The target, an AtuA-like ferredoxin-fold domain-containing protein from Pseudomonadota (possibly one domain of it): MKLRLSQIAHARSGDKADRADIGLFAWGEAGYAALLEAVTPQRVADHFAHLLGGNEATRVERYPLPNILALKFVLNGALSGGAAHSLRSDNLGKTIAAQLLRMEVELSEDLASKLLDEARRATEAM

The starting antibody Fv, with a heavy chain (HC) and light chain (LC), each numbered sequentially: VH: EVQLVESGGGLVQPGGSLRLSCAASGFTFDDYAMHWVRQAPGKGLEWVASIIAVIDYTSYADSVKGRFTISADTSKNTAYLQMNSLRAEDTAVYYCARSPVFGGGENRDGSYFYFDYWGQGTLVTVSS VL: DIQMTQSPSSLSASVGDRVTITCRASQSIIRYLAWYQQKPGKAPKLLIYSASSLQSGVPSRFSGSRSGTDFTLTISSLQPEDFATYYCQQNLSNSWTFGQGTKVEIK

The predicted pose of the binder on its target:
Amino acid sequence: MKLRLSQIAHARSGDKADRADIGLFAWGEAGYAALLEAVTPQRVADHFAHLLGGNEATRVERYPLPNILALKFVLNGALSGGAAHSLRSDNLGKTIAAQLLRMEVELSEDLASKLLDEARRATEAM
Amino acid sequence: EVQLVESGGGLVQPGGSLRLSCAASGFTFDDYAMHWVRQAPGKGLEWVASIIAVIDYTSYADSVKGRFTISADTSKNTAYLQMNSLRAEDTAVYYCARSPVFGGGENRDGSYFYFDYWGQGTLVTVSS
Amino acid sequence: DIQMTQSPSSLSASVGDRVTITCRASQSIIRYLAWYQQKPGKAPKLLIYSASSLQSGVPSRFSGSRSGTDFTLTISSLQPEDFATYYCQQNLSNSWTFGQGTKVEIK
């Protein structure tokens, strides 16, 4: 079953001007485990290849932060020259978290159902 | 050669303080998380605290929150554990350990907190 | 918190025996499990990470496997230097728990 990350997680961009930092947050422990398995440095590099100028996984750092159920991503060398300036100062930098949330991941039906329910419960309590 | 050398253990009274150091060498310090794991005499292993210095991320076991502080000085490749308000149950050998934290070759599957190298430990005894 | 239950607590075996040690997680931890060996008076040593991946420098007689929440460390032919205590450790959730250990004694 294919899901978009927006269906099971939330995200925000970091506030550093010269790097693209993205926090990806699960709604619970099951979501965190699924994100850890599915949202690899290679997957992120592929997803942002147009911004990175290539898809080498070494351009993406991933930091698991299990006590807050989050993965922090750093996109190194995000865009050459002009694109890097655009990322720091325009809407693209503010939307890079939303772009990550468009990524599709393949999950078993049982896991997908569990994560959709987890997200529904979390967002209803807000 | 990867080395982790703990120091600063000793005998301290309940309520006292102690600071442990873990000097690291033979690897790029910023590519790793640093951890403290303790072992009470005749007992199993217990994780205490972790730091990812490059992103200022710390985490603690519930048993030590508010009493212990993990820190690092990346210029000295050294991690520290400040232990305050010590109790008899804190008596243990304290090990320093490392784990890979990002997409360099060792952590390609995204695992976290597996401790691939350990120091030899330093003994902390909390006793009247 | 995730509880890690090891069995047996201890065992005795002869050189050349096949030894298995089991670790059960109280909830799913996927493959986020490591195995450590600890000899008396020494620091632990990583044997297996990600349930089944052999750490560099560890003899191939050690292997790990997973079935659901059950994890197994196998020593295919026990050697005299394998006298030690073995620990599993989950590294998925924020409480990072170890099993209570399994002591392996050589007859």
């Amino acid at each position: 079953m294919k899901l978009r990350l927006s269906q099971i997680a939330h995200a925000r961009s970091g506030d550093k001007a010269d790097r693209a930092d993205i926090g990806l947050f699960a709604w619970g422990e099951a979501g965190y485990a699924a994100l850890l398995e599915a949202v690899t440095p290679q997957r992120v590099a592929d997803h942002f290849a147009h911004l990175l100028g290539g898809n080498e996984a070494t351009r993406v750092e991933r930091y698991p932060l299990p006590n807050i159920l989050a993965l922090k991503f750093v996109l190194n060398g995000a865009l050459s020259g002009g694109a890097a300036h655009s990322l720091r100062s325009d809407n693209l930098g503010k939307t890079i978290a939303a772009q990550l949330l468009r990524m599709e991941v393949e999950l078993s039906e049982d896991l997908a159902s569990k994560l959709l329910d987890e997200a529904r419960r979390a967002t209803e309590a807000m | 050669e990867v080395q982790l050398v703990e120091s600063g253990g000793g005998l301290v009274q309940p309520g006292g303080s102690l600071r442990l150091s873990c000097a690291a060498s033979g690897f790029t310090f910023d590519d790793y998380a640093m951890h403290w794991v303790r072992q009470a005499p005749g007992k199993g292993l217990e994780w205490v605290a972790s730091i990812i210095a490059v992103i200022d991320y710390t985490s603690y076991a519930d048993s030590v929150k508010g009493r212990f502080t993990i820190s690092a000085d990346t210029s000295k490749n050294t991690a520290y554990l400040q232990m305050n308000s010590l109790r008899a149950e804190d008596t243990a050998v304290y090990y320093c350990a490392r784990s890979p934290v990002f997409g360099g070759g060792e952590n390609r599957d995204g695992s976290y907190f597996y401790f691939d190298y350990w120091g030899q430990g330093t003994l902390v005894t909390v006793s009247s | 918190d995730i509880q890690m239950t090891q069995s047996p607590s201890s065992l005795s075996a002869s050189v050349g025996d096949r030894v298995t040690i089991t670790c059960r997680a109280s909830q799913s931890i996927i493959r986020y499990l490591a195995w450590y060996q600890q000899k008396p008076g020494k620091a632990p040593k990583l044997l297996i990470y990600s349930a089944s991946s052999l750490q560099s420098g560890v003899p191939s007689r050690f292997s790990g496997s997973r079935s659901g929440t059950d994890f197994t460390l196998t020593i295919s032919s026990l050697q005299p230097e394998d006298f030690a205590t073995y620990y599993c450790q989950q590294n998925l959730s924020n409480s990072w728990t170890f099993g209570q250990g399994t002591k392996v004694e050589i007859k």

The site spanned a helical face bearing Tyr32, Ala33, Leu36 and Glu37, a strand from Glu61 to Leu65, and the following loop at Pro66 and Asn67. The LC covered the helix, the HC gathered around Tyr63, and both reached the loop. Below, binder residues carry HC or LC, and all others belong to the target.

Every structure and effect here came from computational prediction, and none was confirmed by experiment. Each candidate was built on and compared with the template, the best design up to that point.

## Candidate 1: HC F102Y and LC L92F

HC Phe102, in CDR-H3, lay against Glu61 and Tyr63, while LC Leu92, in CDR-L3, rested on the target's Tyr32 and Ala33. Predicted binding deteriorated after these mutations, and the template stayed. No reliable pose emerged. A rigid ring may have fitted the helix less well than leucine, but the added HC hydroxyl could also have contributed.

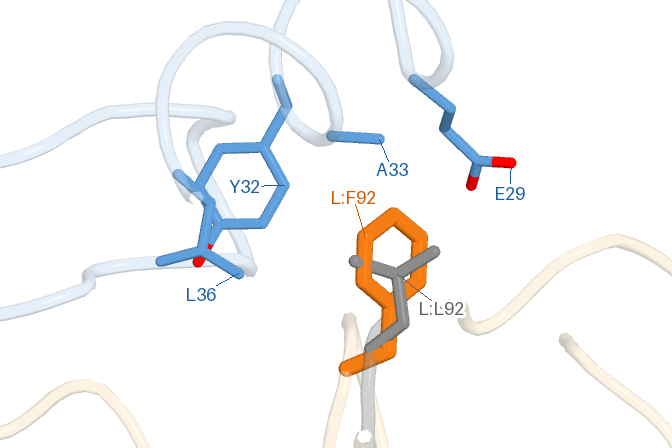
LC L92F beside target Glu29, Tyr32, Ala33 and Leu36, with the old side chain gray, the new one orange and target residues blue. Only one of the repeated predictions is pictured each time, with dashes for its possible hydrogen bonds; the text counts only contacts that most of the models share.

## Candidate 2: HC G110P and LC Y32K

HC Gly110 only grazed Arg62 and Pro64. LC Tyr32, in CDR-L1, packed against Leu36 and Glu37 and hydrogen-bonded to the latter. With these mutations, the modelled complex seemed far more loosely bound, and its geometry was uncertain. Lysine might complement Glu37 in charge, but it lacks the ring that covered Leu36. Proline may also have distorted CDR-H3.

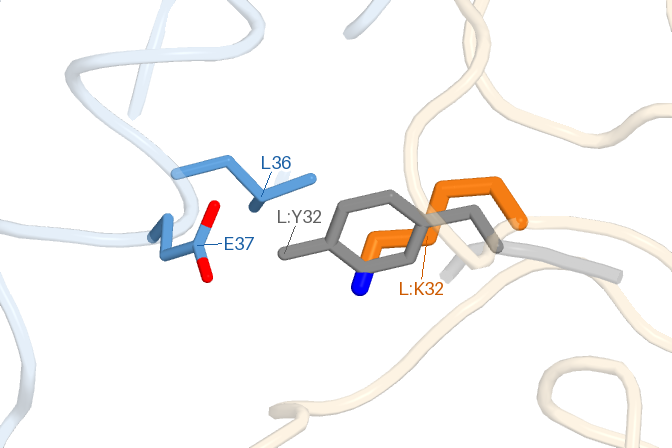
LC Y32K with target Leu36 and Glu37.

## Candidate 3: LC R31Y and LC Y32Q

LC Arg31 formed a salt bridge with Glu37, next to the packing and hydrogen bond of LC Tyr32. The prediction for this pair was a large loss in affinity. The Fv could not be placed with confidence. Removing the positive charge and the adjacent ring's packing together probably undid the hold on the helix.

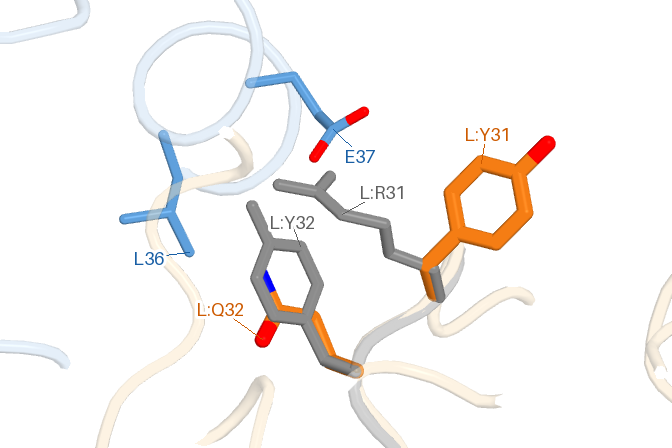
LC Y32Q and R31Y laid onto the template's pose, near target Leu36 and Glu37.

## Candidate 4: HC F102Y and LC I30D

The hydroxyl was again added to HC Phe102, over Glu61 and Tyr63, this time with a mutation of LC Ile30, which packed on Ala33 and Glu37. Computed binding deteriorated sharply, leaving no dependable pose. Aspartate would have traded a hydrophobic contact for a negative charge beside Glu37, a plausible but unisolated cause.

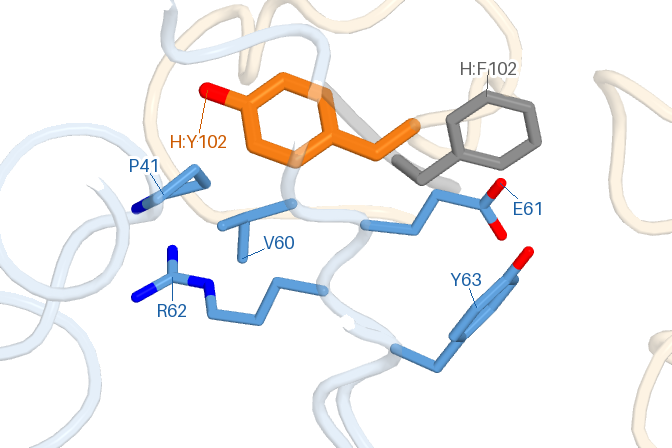
HC F102Y among target Pro41, Val60, Glu61, Arg62 and Tyr63.

## Candidate 5: HC D109W and HC Y112T

In CDR-H3, HC Asp109 brushed Arg62, and HC Tyr112 had no lasting target contact. The modelled complex seemed about as tightly bound, so the template was kept. HC Trp109 spread over Thr40, Pro41 and Arg62, HC Thr112 skimmed Leu36 and Pro64, and HC Ser59 met Asn67. The extra packing brought no net benefit, perhaps because it cost a negative charge near Arg62.

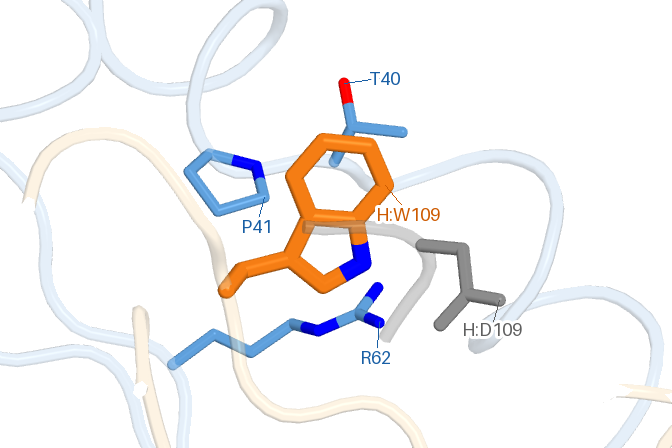
HC D109W by target Thr40, Pro41 and Arg62, with the old binder laid onto the new pose.

## Candidate 6: HC I55H and HC D109Q

HC Ile55, in CDR-H2, leaned on Tyr63, and HC Asp109 sat at the fringe of Arg62. The predicted result was a steep loss in affinity, without a trustworthy pose. Since candidate 5 had tolerated losing the aspartate, suspicion fell more on histidine, which is small for an aromatic and rather polar for the patch around Tyr63.

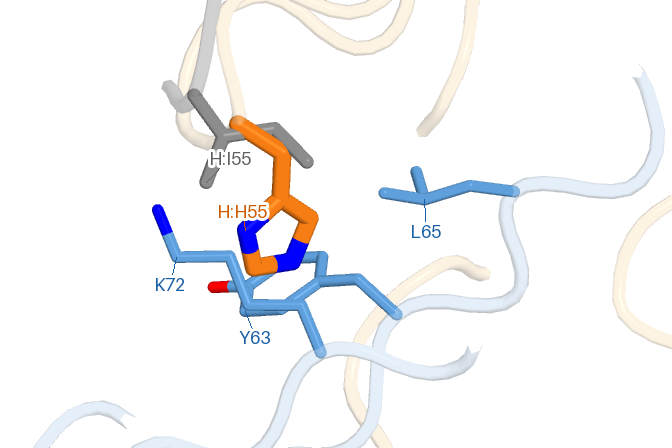
HC I55H laid onto the template's pose, near target Tyr63, Leu65 and Lys72.

## Candidate 7: HC V54Q and HC F102S

HC Val54 and HC Phe102 both touched Tyr63, the latter also reaching Glu61. Predicted binding remained comparable, and neither mutation was adopted. HC Gln54 still packed on Tyr63, whereas HC Ser102 kept only Glu61. HC Tyr112 picked up Arg62, and HC Tyr57 lost its hydrogen bond to the Asn67 backbone. The HC Phe102 ring thus appeared dispensable here, possibly because other residues still enclosed Tyr63.

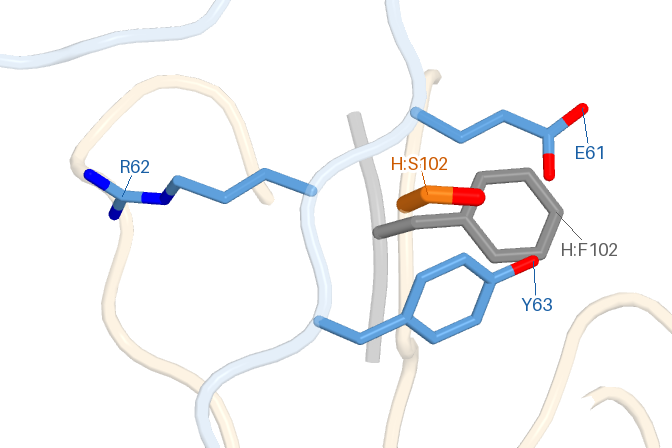
HC F102S with target Glu61, Arg62 and Tyr63.

## Candidate 8: HC G104T and LC W96Y

HC Gly104 made no persistent contact, and LC Trp96, in CDR-L3, lay on Pro66. With these mutations, the modelled complex seemed more tightly bound, and it became the template. LC Tyr96 retained Pro66, HC Thr104 stayed clear of the target, and HC Ser59 gained packing on Asn67. The contacts explained little, though a smaller ring may have let the target loop settle closer, or threonine may have steadied CDR-H3.

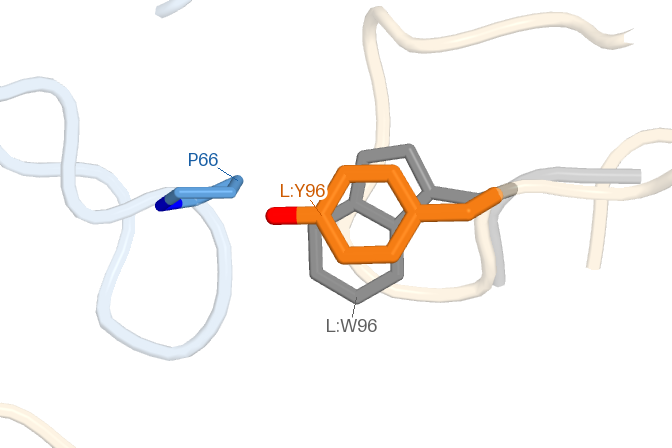
LC W96Y against target Pro66.

## Candidate 9: HC V101A and HC Y112F

HC Val101 packed on Tyr63, while HC Tyr112 still lacked a stable partner. The prediction was a gain in affinity, and both mutations were carried forward. HC Ala101 kept Tyr63, and HC Phe112 lightly touched Arg62 and Pro64. HC Thr104 now reached Glu61 and HC Arg108 reached Thr40, while HC Phe113 left Pro66 and LC Tyr32 lost its packing on Glu37. Trimming these side chains may have let CDR-H3 reseat along the strand.

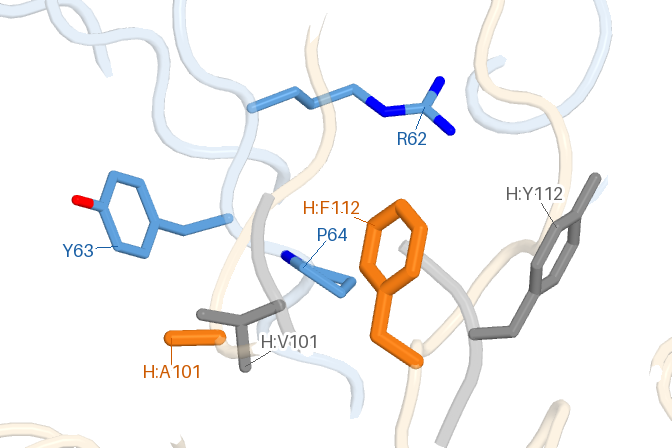
HC V101A and Y112F near target Arg62, Tyr63 and Pro64.

## Candidate 10: HC G103D and HC Y114R

HC Gly103 shared a backbone-to-backbone hydrogen bond with Arg62, and HC Tyr114 had no regular target contact. Predicted binding improved, making this the new template. HC Asp103 preserved the backbone bond, added a salt bridge to Arg62 and packed on Pro41 and Arg62. HC Arg114 remained out of contact.

Elsewhere, HC Phe113 met Pro64 and LC Tyr32 regained its Glu37 packing. LC Asn94 gained a hydrogen bond to Asn67 as HC Tyr57 lost one, though the latter still bonded to that residue's backbone. The new charge pair was the likeliest source of the gain, but it was not tested alone.

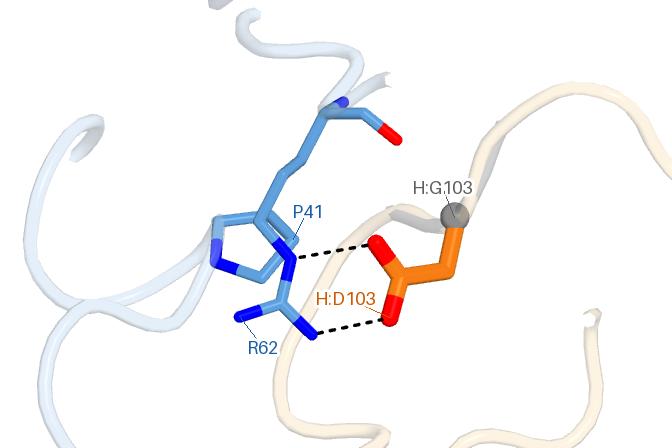
HC G103D with target Pro41 and Arg62.

## Candidate 11: HC Y57F and HC D103N

HC Tyr57, in CDR-H2, packed on Leu65 and Asn67 and bonded to the Asn67 backbone. HC Asp103 touched Pro41 and held the salt bridge to Arg62. The modelled complex seemed much more loosely bound, with no convincing pose, and the template stood. Both mutations nearly preserved shape, which suggested that the hydroxyl, the charge or both mattered.

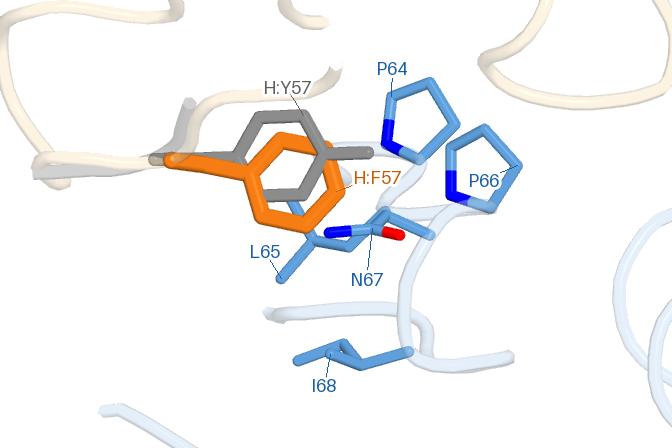
HC Y57F laid onto the template's pose, along target Pro64, Leu65, Pro66, Asn67 and Ile68.

## Candidate 12: HC Y57L and HC D103W

The same residues, HC Tyr57 at Leu65 and Asn67 and HC Asp103 at Pro41 and Arg62, were replaced with hydrophobic ones. The prediction was again a large loss in affinity, and the pose was unresolved. Leucine could offer no side-chain hydrogen bond, and tryptophan no salt bridge, while its bulk may have crowded the strand.

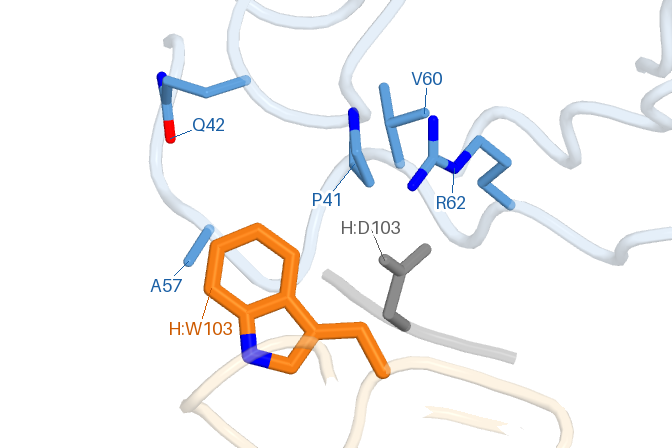
HC D103W laid onto the template's pose, among target Pro41, Gln42, Ala57, Val60 and Arg62.

## Candidate 13: HC F112V and LC I30L

In this template, HC Phe112 had no consistent contact, and LC Ile30 packed only on Glu37. Computed binding remained comparable, so the template was unchanged. HC Val112 packed on Pro64, and LC Leu30 touched both Ala33 and Glu37. Unlike the earlier aspartate, leucine preserved the aliphatic character at LC 30, which probably suited the helix.

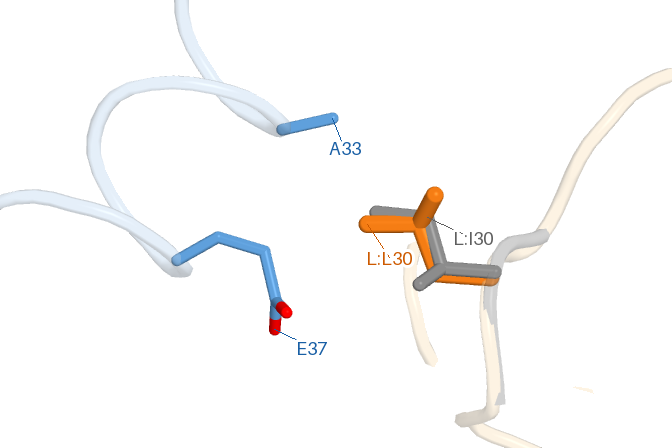
LC I30L beside target Ala33 and Glu37.

## Candidate 14: HC I55Y and HC F102Y

HC Ile55 by now touched Tyr63, Leu65 and Lys72, and HC Phe102 still covered Glu61 and Tyr63. The modelled complex seemed just as tightly bound, and the mutations were not retained. HC Tyr55 kept Tyr63 and Lys72, gave up Leu65 and hydrogen-bonded to Arg19, perhaps an even trade. HC Phe112 reached Leu36, and LC Asn94 lost its bond to Asn67.

HC Tyr102 kept both contacts. That tolerance pointed toward LC L92F and I30D as the liabilities in candidates 1 and 4, although the template had since changed.

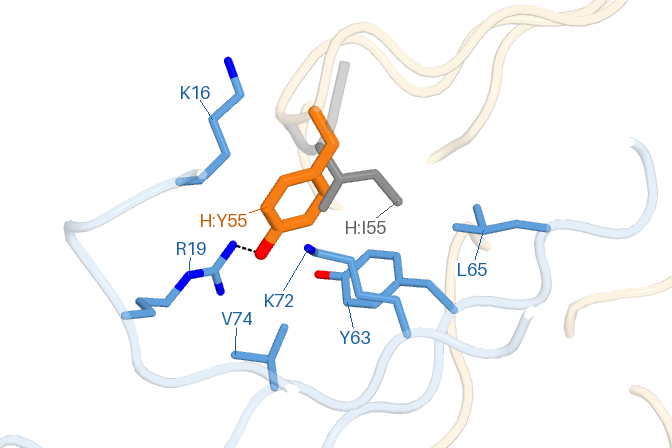
HC I55Y with target Lys16, Arg19, Tyr63, Leu65, Lys72 and Val74.

## The final design

Candidate 10 was the best overall, carrying HC V101A, G103D, G104T, Y112F and Y114R with LC W96Y. Its interface was confidently modelled, and its predicted binding was far better than that of the start.

Final sequence: VH: EVQLVESGGGLVQPGGSLRLSCAASGFTFDDYAMHWVRQAPGKGLEWVASIIAVIDYTSYADSVKGRFTISADTSKNTAYLQMNSLRAEDTAVYYCARSPAFDTGENRDGSFFRFDYWGQGTLVTVSS VL: DIQMTQSPSSLSASVGDRVTITCRASQSIIRYLAWYQQKPGKAPKLLIYSASSLQSGVPSRFSGSRSGTDFTLTISSLQPEDFATYYCQQNLSNSYTFGQGTKVEIK

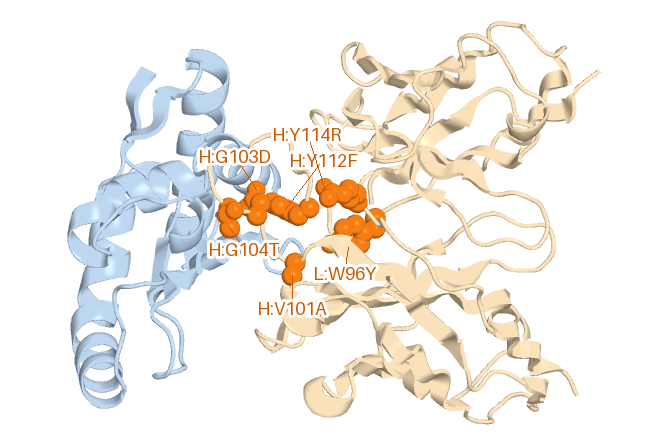
The whole final complex, with the target pale blue, the binder pale orange and side chains that differ from the start as orange spheres.

## What the target wanted

Because mutations came in pairs, preferences at single positions remained inferences. Along the strand, the predictions favored a short acidic side chain at HC 103 facing Arg62, supported by backbone hydrogen bonds from HC Asp103 to Arg62 and HC Gly105 to Gln42. Around Tyr63 they favored hydrophobic cover from HC Ile52, isoleucine or tyrosine at HC 55, and a small alanine at HC 101. HC 54, 102 and 112 accepted varied side chains, and extra packing at HC 109 or 112 did not by itself signal a gain.

At the loop, the predictions favored HC Tyr57 and LC Asn94 hydrogen-bonding to Asn67, with tyrosine at LC 96. On the helix, they favored LC Arg31 and LC Tyr32 holding Glu37, flanked by aliphatic residues at LC 30 and 92.

The changes to avoid, each seen only in combination, were an acid at LC 30, phenylalanine at LC 92, histidine at HC 55 and proline at HC 110, along with loss of LC Arg31, the LC Tyr32 ring, the HC Tyr57 hydroxyl or the HC Asp103 charge.